Q: The target is a eukaryotic glutaredoxin domain-containing protein: MPAVNPAKELVKENKAIIFSATYCPYCRKAKDVLKSTGAKFKIVEVDVEKKGNELRKGLYSLTGRTSVPAVFVHGKFIGGCNDGPGVVPLQKKGKLVPLLKEAGAL

The starting antibody Fv, numbered sequentially along each chain, is: VH: EVQLVQSGAEVKKPGESLKISCKGSGYTFTDYNIGWVRQMPGKGLEWMGIILPVNSEARYSPSFQGQVTISADKSISTAYLQWSSLKASDTAMYYCARLPYDGGIIAFDIWGQGTMVTVSS VL: DIQMTQSPSTLSASVGDRVTITCRASQSVYDNLAWYQQRPGKAPKLLIYKISSLESGVPSRFSGSGSGTEFTLTISSLQPDDFATYYCQHFDLLPPLFTFGQGTKVEIK

Computed backbone of the complex, before any changes:
């Protein structure tokens, strides 16, 4: 019985964080969008983490989704690549950079 | 139009090598993974592995690890499945299929027409 | 590894019938479940992903439901083009693993 959600802890510890899988093309695209802003962000590749299953369960508990990528800024889930709303639509609307600045990641 | 077009049917003998192909068109090839799926005559679908065209990394089903090689040439938008030494038990239909990982879509959305491989003495 | 078992293996039905196919997983599969249709001699076609989301161009007579370990594909009013074999599929992220059910053949009665 986990008393601590490891994904929640990582979200709390990082101003911007992406949960990703190395084999996921949309994870790569989301990382590229974040990199293009110049922001500092943590990357967690859940498919190579020793506690990957615990991270996946923690993400599901936080977001209601098992899919990657999952991006958090200032402790708030902002979606994946193209959904929920996602870094791509947020960048197109000019909203991604302000969120990152407000969080102190940029 | 998004398409995956596979190479033609093959008739081979045991011990021969074989490389079949799957060419993607109508989309950005490196934005998606390509999976390979086997269907033995009269049987169901079996996932064999995926290729990540962006970096040429392959991931295999445990049942097929070491049995085949999956690869891609992103410069010509083509994925490959190959055997170094065919067995009669490799007789099957082989499909390639495109895998989007966007928005929780973790399913094969576009399929090639299939390549029938027949291995007999 | 997660096993996916479909039931029934074969069913006979008439045009207009409501058809329900069940897919049972050996463990919880969260929301990573899809359904495919394979007509004789053709490649599979994606019908439903993420349990209940219809793929573009798929008729609304197809629907998916379920949670945990038990999932259903429903065809509300069977049409001539629906005589086919149907497969459920689970995706496991860690490691990446796609598991298909054994298939359900829907035959004309």

A: All structures and binding effects here are predicted by computation, not measured experimentally.

Q: What comes of swapping heavy Asn33 to Ile and light Leu94 to Phe?

A: The pair is predicted to be deleterious. Heavy Asn33 hydrogen-bonds to the backbone of target Tyr23, while light Leu94 rests against target Val46, Asp47, Gly52 and Asn53. Isoleucine's side chain cannot make that bond, and phenylalanine may be too bulky, but the variant has no reliable pose and neither swap can be singled out.

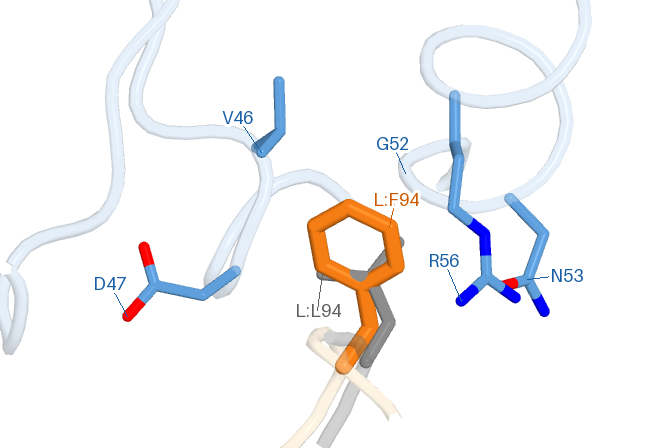
Light Leu94 to Phe, old side chain gray and new orange, with target Val46, Asp47, Gly52, Asn53 and Arg56 in blue. The close-ups each come from a single predicted structure, whose polar contacts are dashed; the discussion ignores those that don't recur across predictions.

Q: And light Tyr30 to Leu?

A: It is a poorer predicted binder. The tyrosine lies against target Tyr60 and Thr66. Leucine's placement is uncertain, but it may cover that surface less well than a flat ring.

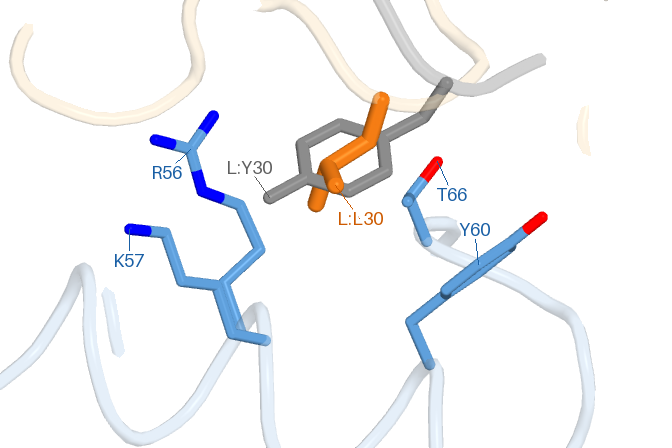
Light Tyr30 to Leu, with target Arg56, Lys57, Tyr60 and Thr66.

Q: How about heavy Ile106 to Leu with light Leu93 to Phe?

A: This round is predicted to be neutral, so neither is kept. Heavy Leu106 leans on target Ser67, which isoleucine only grazes. Light Phe93 retains the backbone hydrogen bond to target Tyr23 but trades packing on target Tyr23 and Val46 for Thr66.

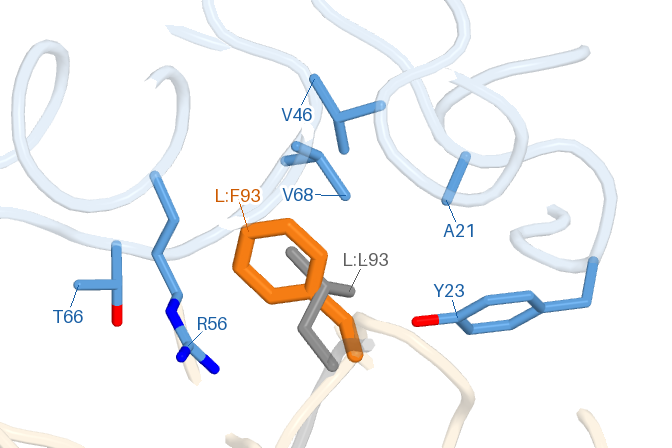
Light Leu93 to Phe, with target Tyr23, Val46, Arg56, Thr66 and Val68.

Q: What does heavy Gly104 to Asn do?

A: It brings a predicted loss. The glycine skims target Ser67 and Asp83, and the variant cannot be placed confidently. The loop may need glycine's small size or backbone freedom.

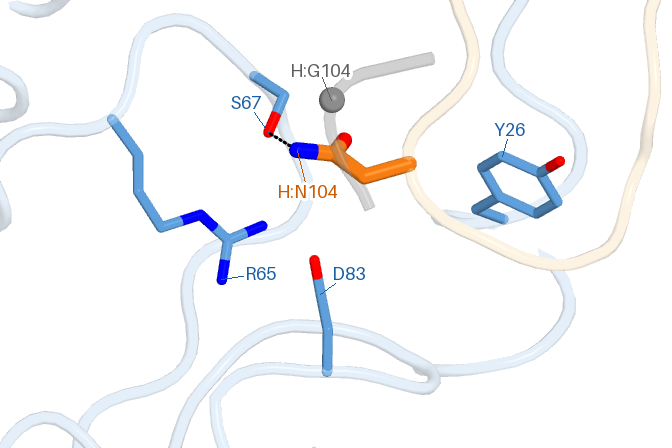
Heavy Gly104 to Asn, with target Tyr26, Arg65, Ser67 and Asp83.

Q: Heavy Tyr32 to Arg, together with heavy Gly103 to Ser?

A: They are about level by the score and are set aside. Like the tyrosine, heavy Arg32 touches and hydrogen-bonds to target Tyr26. Heavy Ser103 meets target Asp83 more fully than glycine, but heavy Asp31 loses its salt bridge to target Lys29, so the effects may cancel.

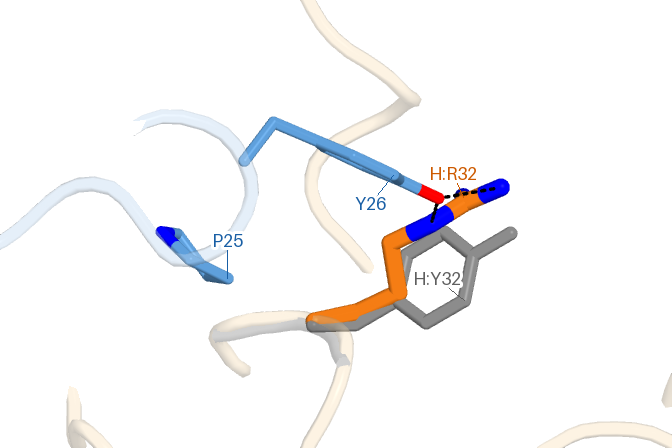
Heavy Tyr32 to Arg, with target Pro25 and Tyr26.

Q: What about light Pro96 to Gly?

A: The prediction is neutral, and proline stays. It sits against target Tyr23, which glycine hardly reaches, suggesting that this contact is dispensable.

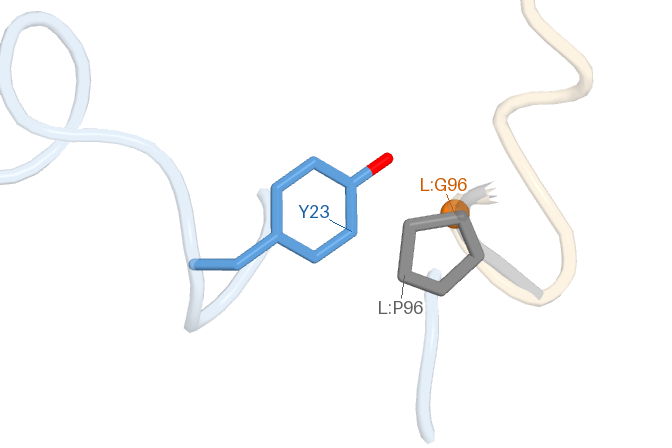
Light Pro96 to Gly, with target Tyr23.

Q: And light Leu93 to Phe with light Pro96 to Asp?

A: The combination is inferior by the score. Both original residues touch target Tyr23, and no dependable pose emerges for their replacements. Since light Phe93 is tolerated in its earlier pairing, suspicion falls on putting aspartate's charge beside an aromatic ring, though that swap is not isolated.

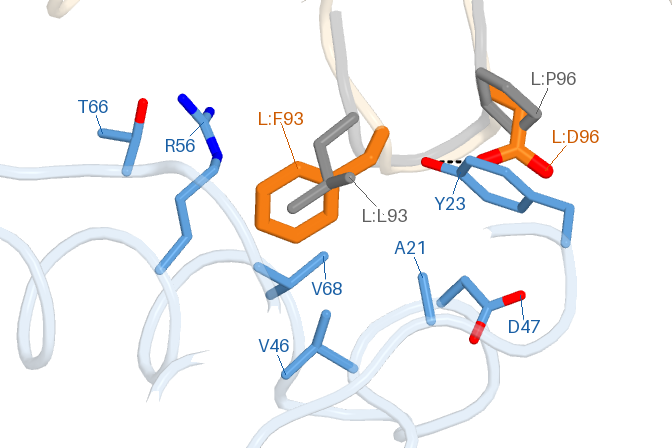
Light Leu93 to Phe and Pro96 to Asp, with target Tyr23, Val46, Asp47, Arg56, Thr66 and Val68.

Q: How does light Pro96 to Val fare alone?

A: It is predicted to be deleterious, with no trustworthy pose. Glycine gives up most of the contact with target Tyr23 harmlessly, so the likelier problem is that branched valine crowds the site or distorts the loop.

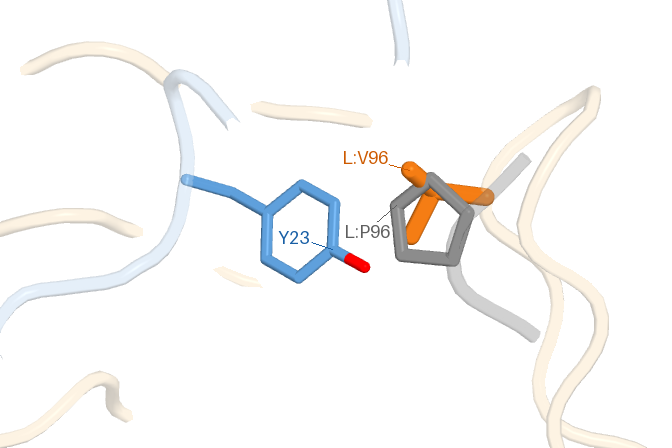
Light Pro96 to Val, with target Tyr23.

Q: Heavy Leu52 to Asn, plus light Leu93 to Val?

A: That is a predicted loss, leaving the starting design as the current lead. Both leucines press against target Tyr23, and light Leu93 also reaches target Val46, Arg56 and Val68. Polar asparagine or shorter valine could weaken this packing, but the new geometry is unresolved.

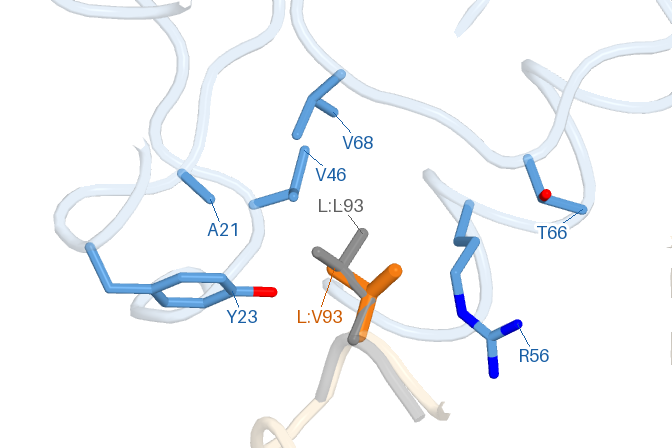
Light Leu93 to Val, with target Tyr23, Val46, Arg56, Thr66 and Val68.

Q: What of heavy Leu52 to Ile with light Asn32 to Ser?

A: This is a better predicted binder and becomes the current lead. Heavy Ile52 preserves hydrophobic contact with target Tyr23. Yet light Ser32 lacks asparagine's hydrogen bond to target Thr66, and heavy Tyr32 loses its bond to target Tyr26. The contacts do not explain the gain.

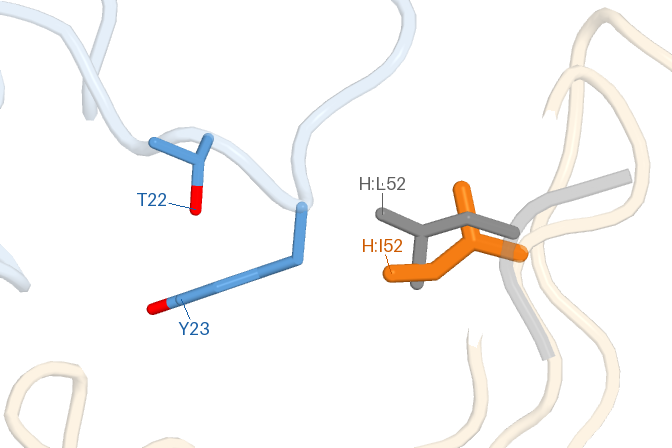
Heavy Leu52 to Ile, with target Thr22 and Tyr23.

Q: And light Glu55 to Gln?

A: It is predicted to be beneficial and is kept. Neither side chain touches the target consistently, although heavy Asp31 now settles against target Tyr26. Removing the negative charge may help indirectly.

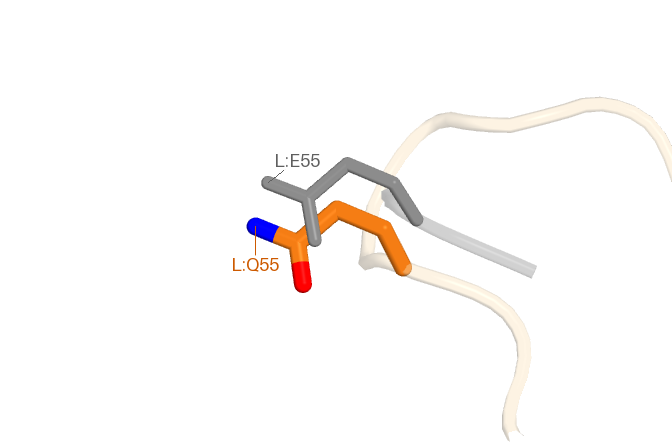
Light Glu55 to Gln, with no target residue near enough to draw.

Q: What happens with heavy Val54 to Phe?

A: There is essentially no predicted change, so valine stays. Either side chain rests on target Arg28, and the larger ring finds no new partner.

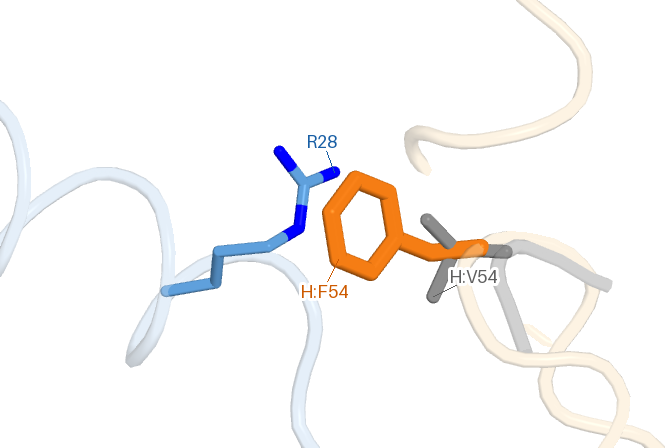
Heavy Val54 to Phe, with target Arg28.

Q: And heavy Val54 to Phe with heavy Asn55 to Lys?

A: Together they are superior by the score, and both join the current lead. Heavy Phe54 now spreads across target Tyr23, Cys24 and Pro25 as well as Arg28. Heavy Lys55 brushes target Thr22, where asparagine has no lasting contact, while heavy Arg59 slips off target Tyr23. Since phenylalanine alone is neutral, lysine appears to matter, either in itself or by helping seat the ring.

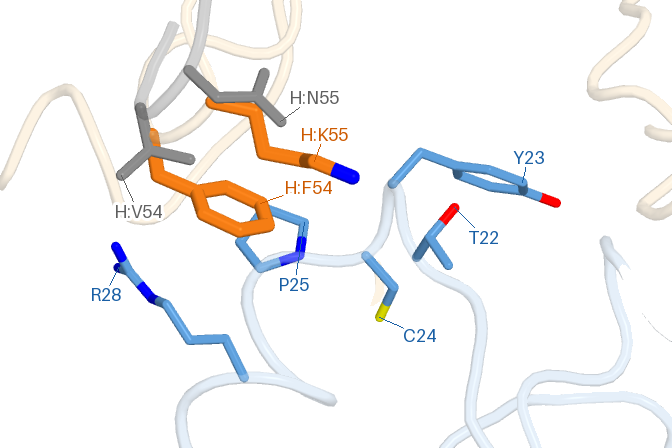
Heavy Val54 to Phe and Asn55 to Lys, with target Thr22, Tyr23, Cys24, Pro25 and Arg28.

Q: How about heavy Ile106 to Asp?

A: It gives a predicted gain and carries forward. In the current lead, isoleucine rests on target Ser67; aspartate makes no persistent target contact. Instead, light Lys50 gains hydrogen bonds to target Thr66 and Ser67, and light Asp31 meets target Arg65, though light Leu93 leaves target Arg56. Aspartate may help position neighbouring side chains along this polar loop.

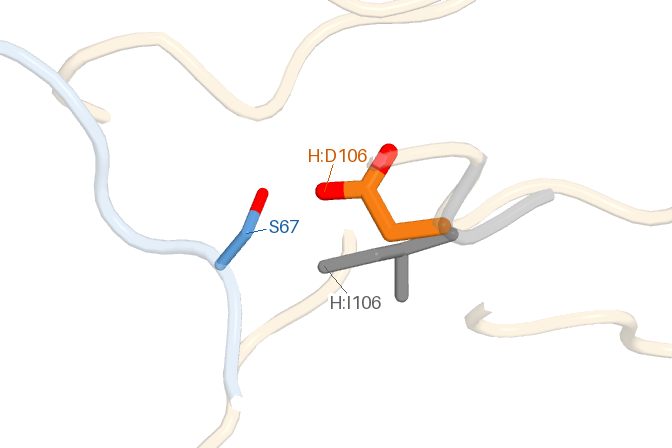
Heavy Ile106 to Asp, with target Ser67.

Q: Light Pro95 to Lys, with light Pro96 to Gly?

A: The pair is predicted to be beneficial, and both are kept. Light position 95 has no stable target contact either way, and light Gly96 only grazes target Tyr23. Light Ser32 gains a hydrogen bond to target Thr66. However, heavy Phe54 and light Leu93 lose packing on target Tyr23, light Leu94 leaves target Asp47, and heavy Asp102 approaches the like-charged target Asp83. These contacts hardly explain the gain; replacing adjacent prolines may let the loop relax.

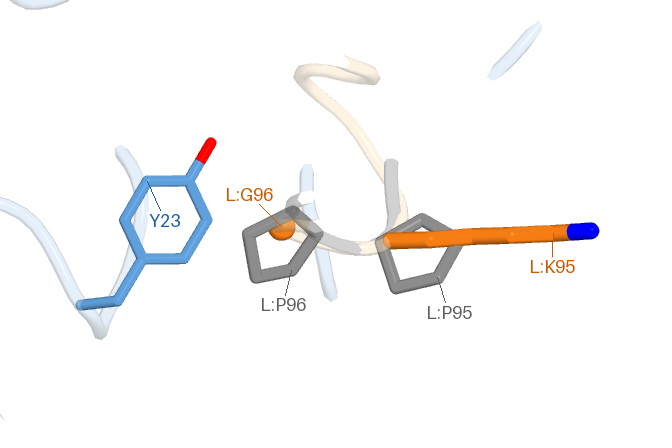
Light Pro95 to Lys and Pro96 to Gly, with target Tyr23.

Q: Which design is best overall?

A: The current lead, a far better predicted binder than the start, with a confidently modelled interface: VH: EVQLVQSGAEVKKPGESLKISCKGSGYTFTDYNIGWVRQMPGKGLEWMGIIIPFKSEARYSPSFQGQVTISADKSISTAYLQWSSLKASDTAMYYCARLPYDGGIDAFDIWGQGTMVTVSS VL: DIQMTQSPSTLSASVGDRVTITCRASQSVYDSLAWYQQRPGKAPKLLIYKISSLQSGVPSRFSGSGSGTEFTLTISSLQPDDFATYYCQHFDLLKGLFTFGQGTKVEIK

It carries heavy Ile52, Phe54, Lys55 and Asp106, and light Ser32, Gln55, Lys95 and Gly96.

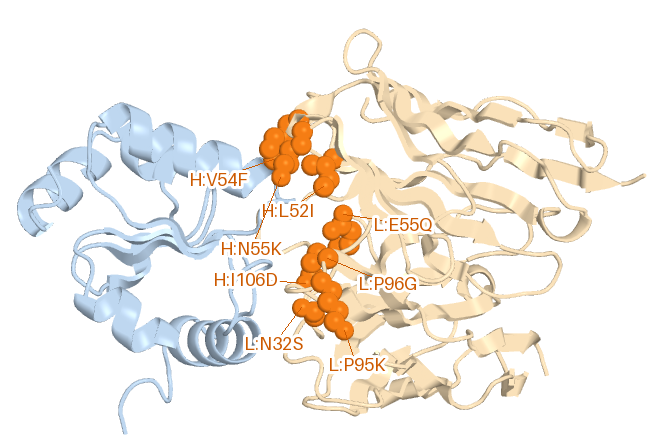
The final complex, target pale blue and binder pale orange, with side chains that differ from the start as orange spheres.

Q: What does this target want from a binder?

A: The predictions favor hydrophobic and aromatic side chains around target Tyr23, Cys24 and Pro25, supplied by heavy Ile52, Phe54 and Tyr101 and light Phe91. Light Leu93 and Leu94 cover the patch around target Val46, and the ring of light Tyr30 suits target Tyr60.

They also favor polar partners around that packing. Heavy Asn33 and Lys55 hydrogen-bond to the target backbone at Tyr23 and Thr22 respectively, heavy Asp102 bonds to target Asn82, and light Asp31, Ser32 and Lys50 converge on target Thr66. Salt bridges pair heavy Asp31 with target Lys29, heavy Arg59 with target Asp47, and light Asp92 with target Arg56. Heavy Asp106 and light Gln55 are favored even without steady target contact.

The predictions argue against leucine at light 30, asparagine at heavy 104 and valine at light 96. Heavy Ile33 and Asn52 and light Val93, Phe94 and Asp96 are less certain liabilities, since each appears only in a paired swap.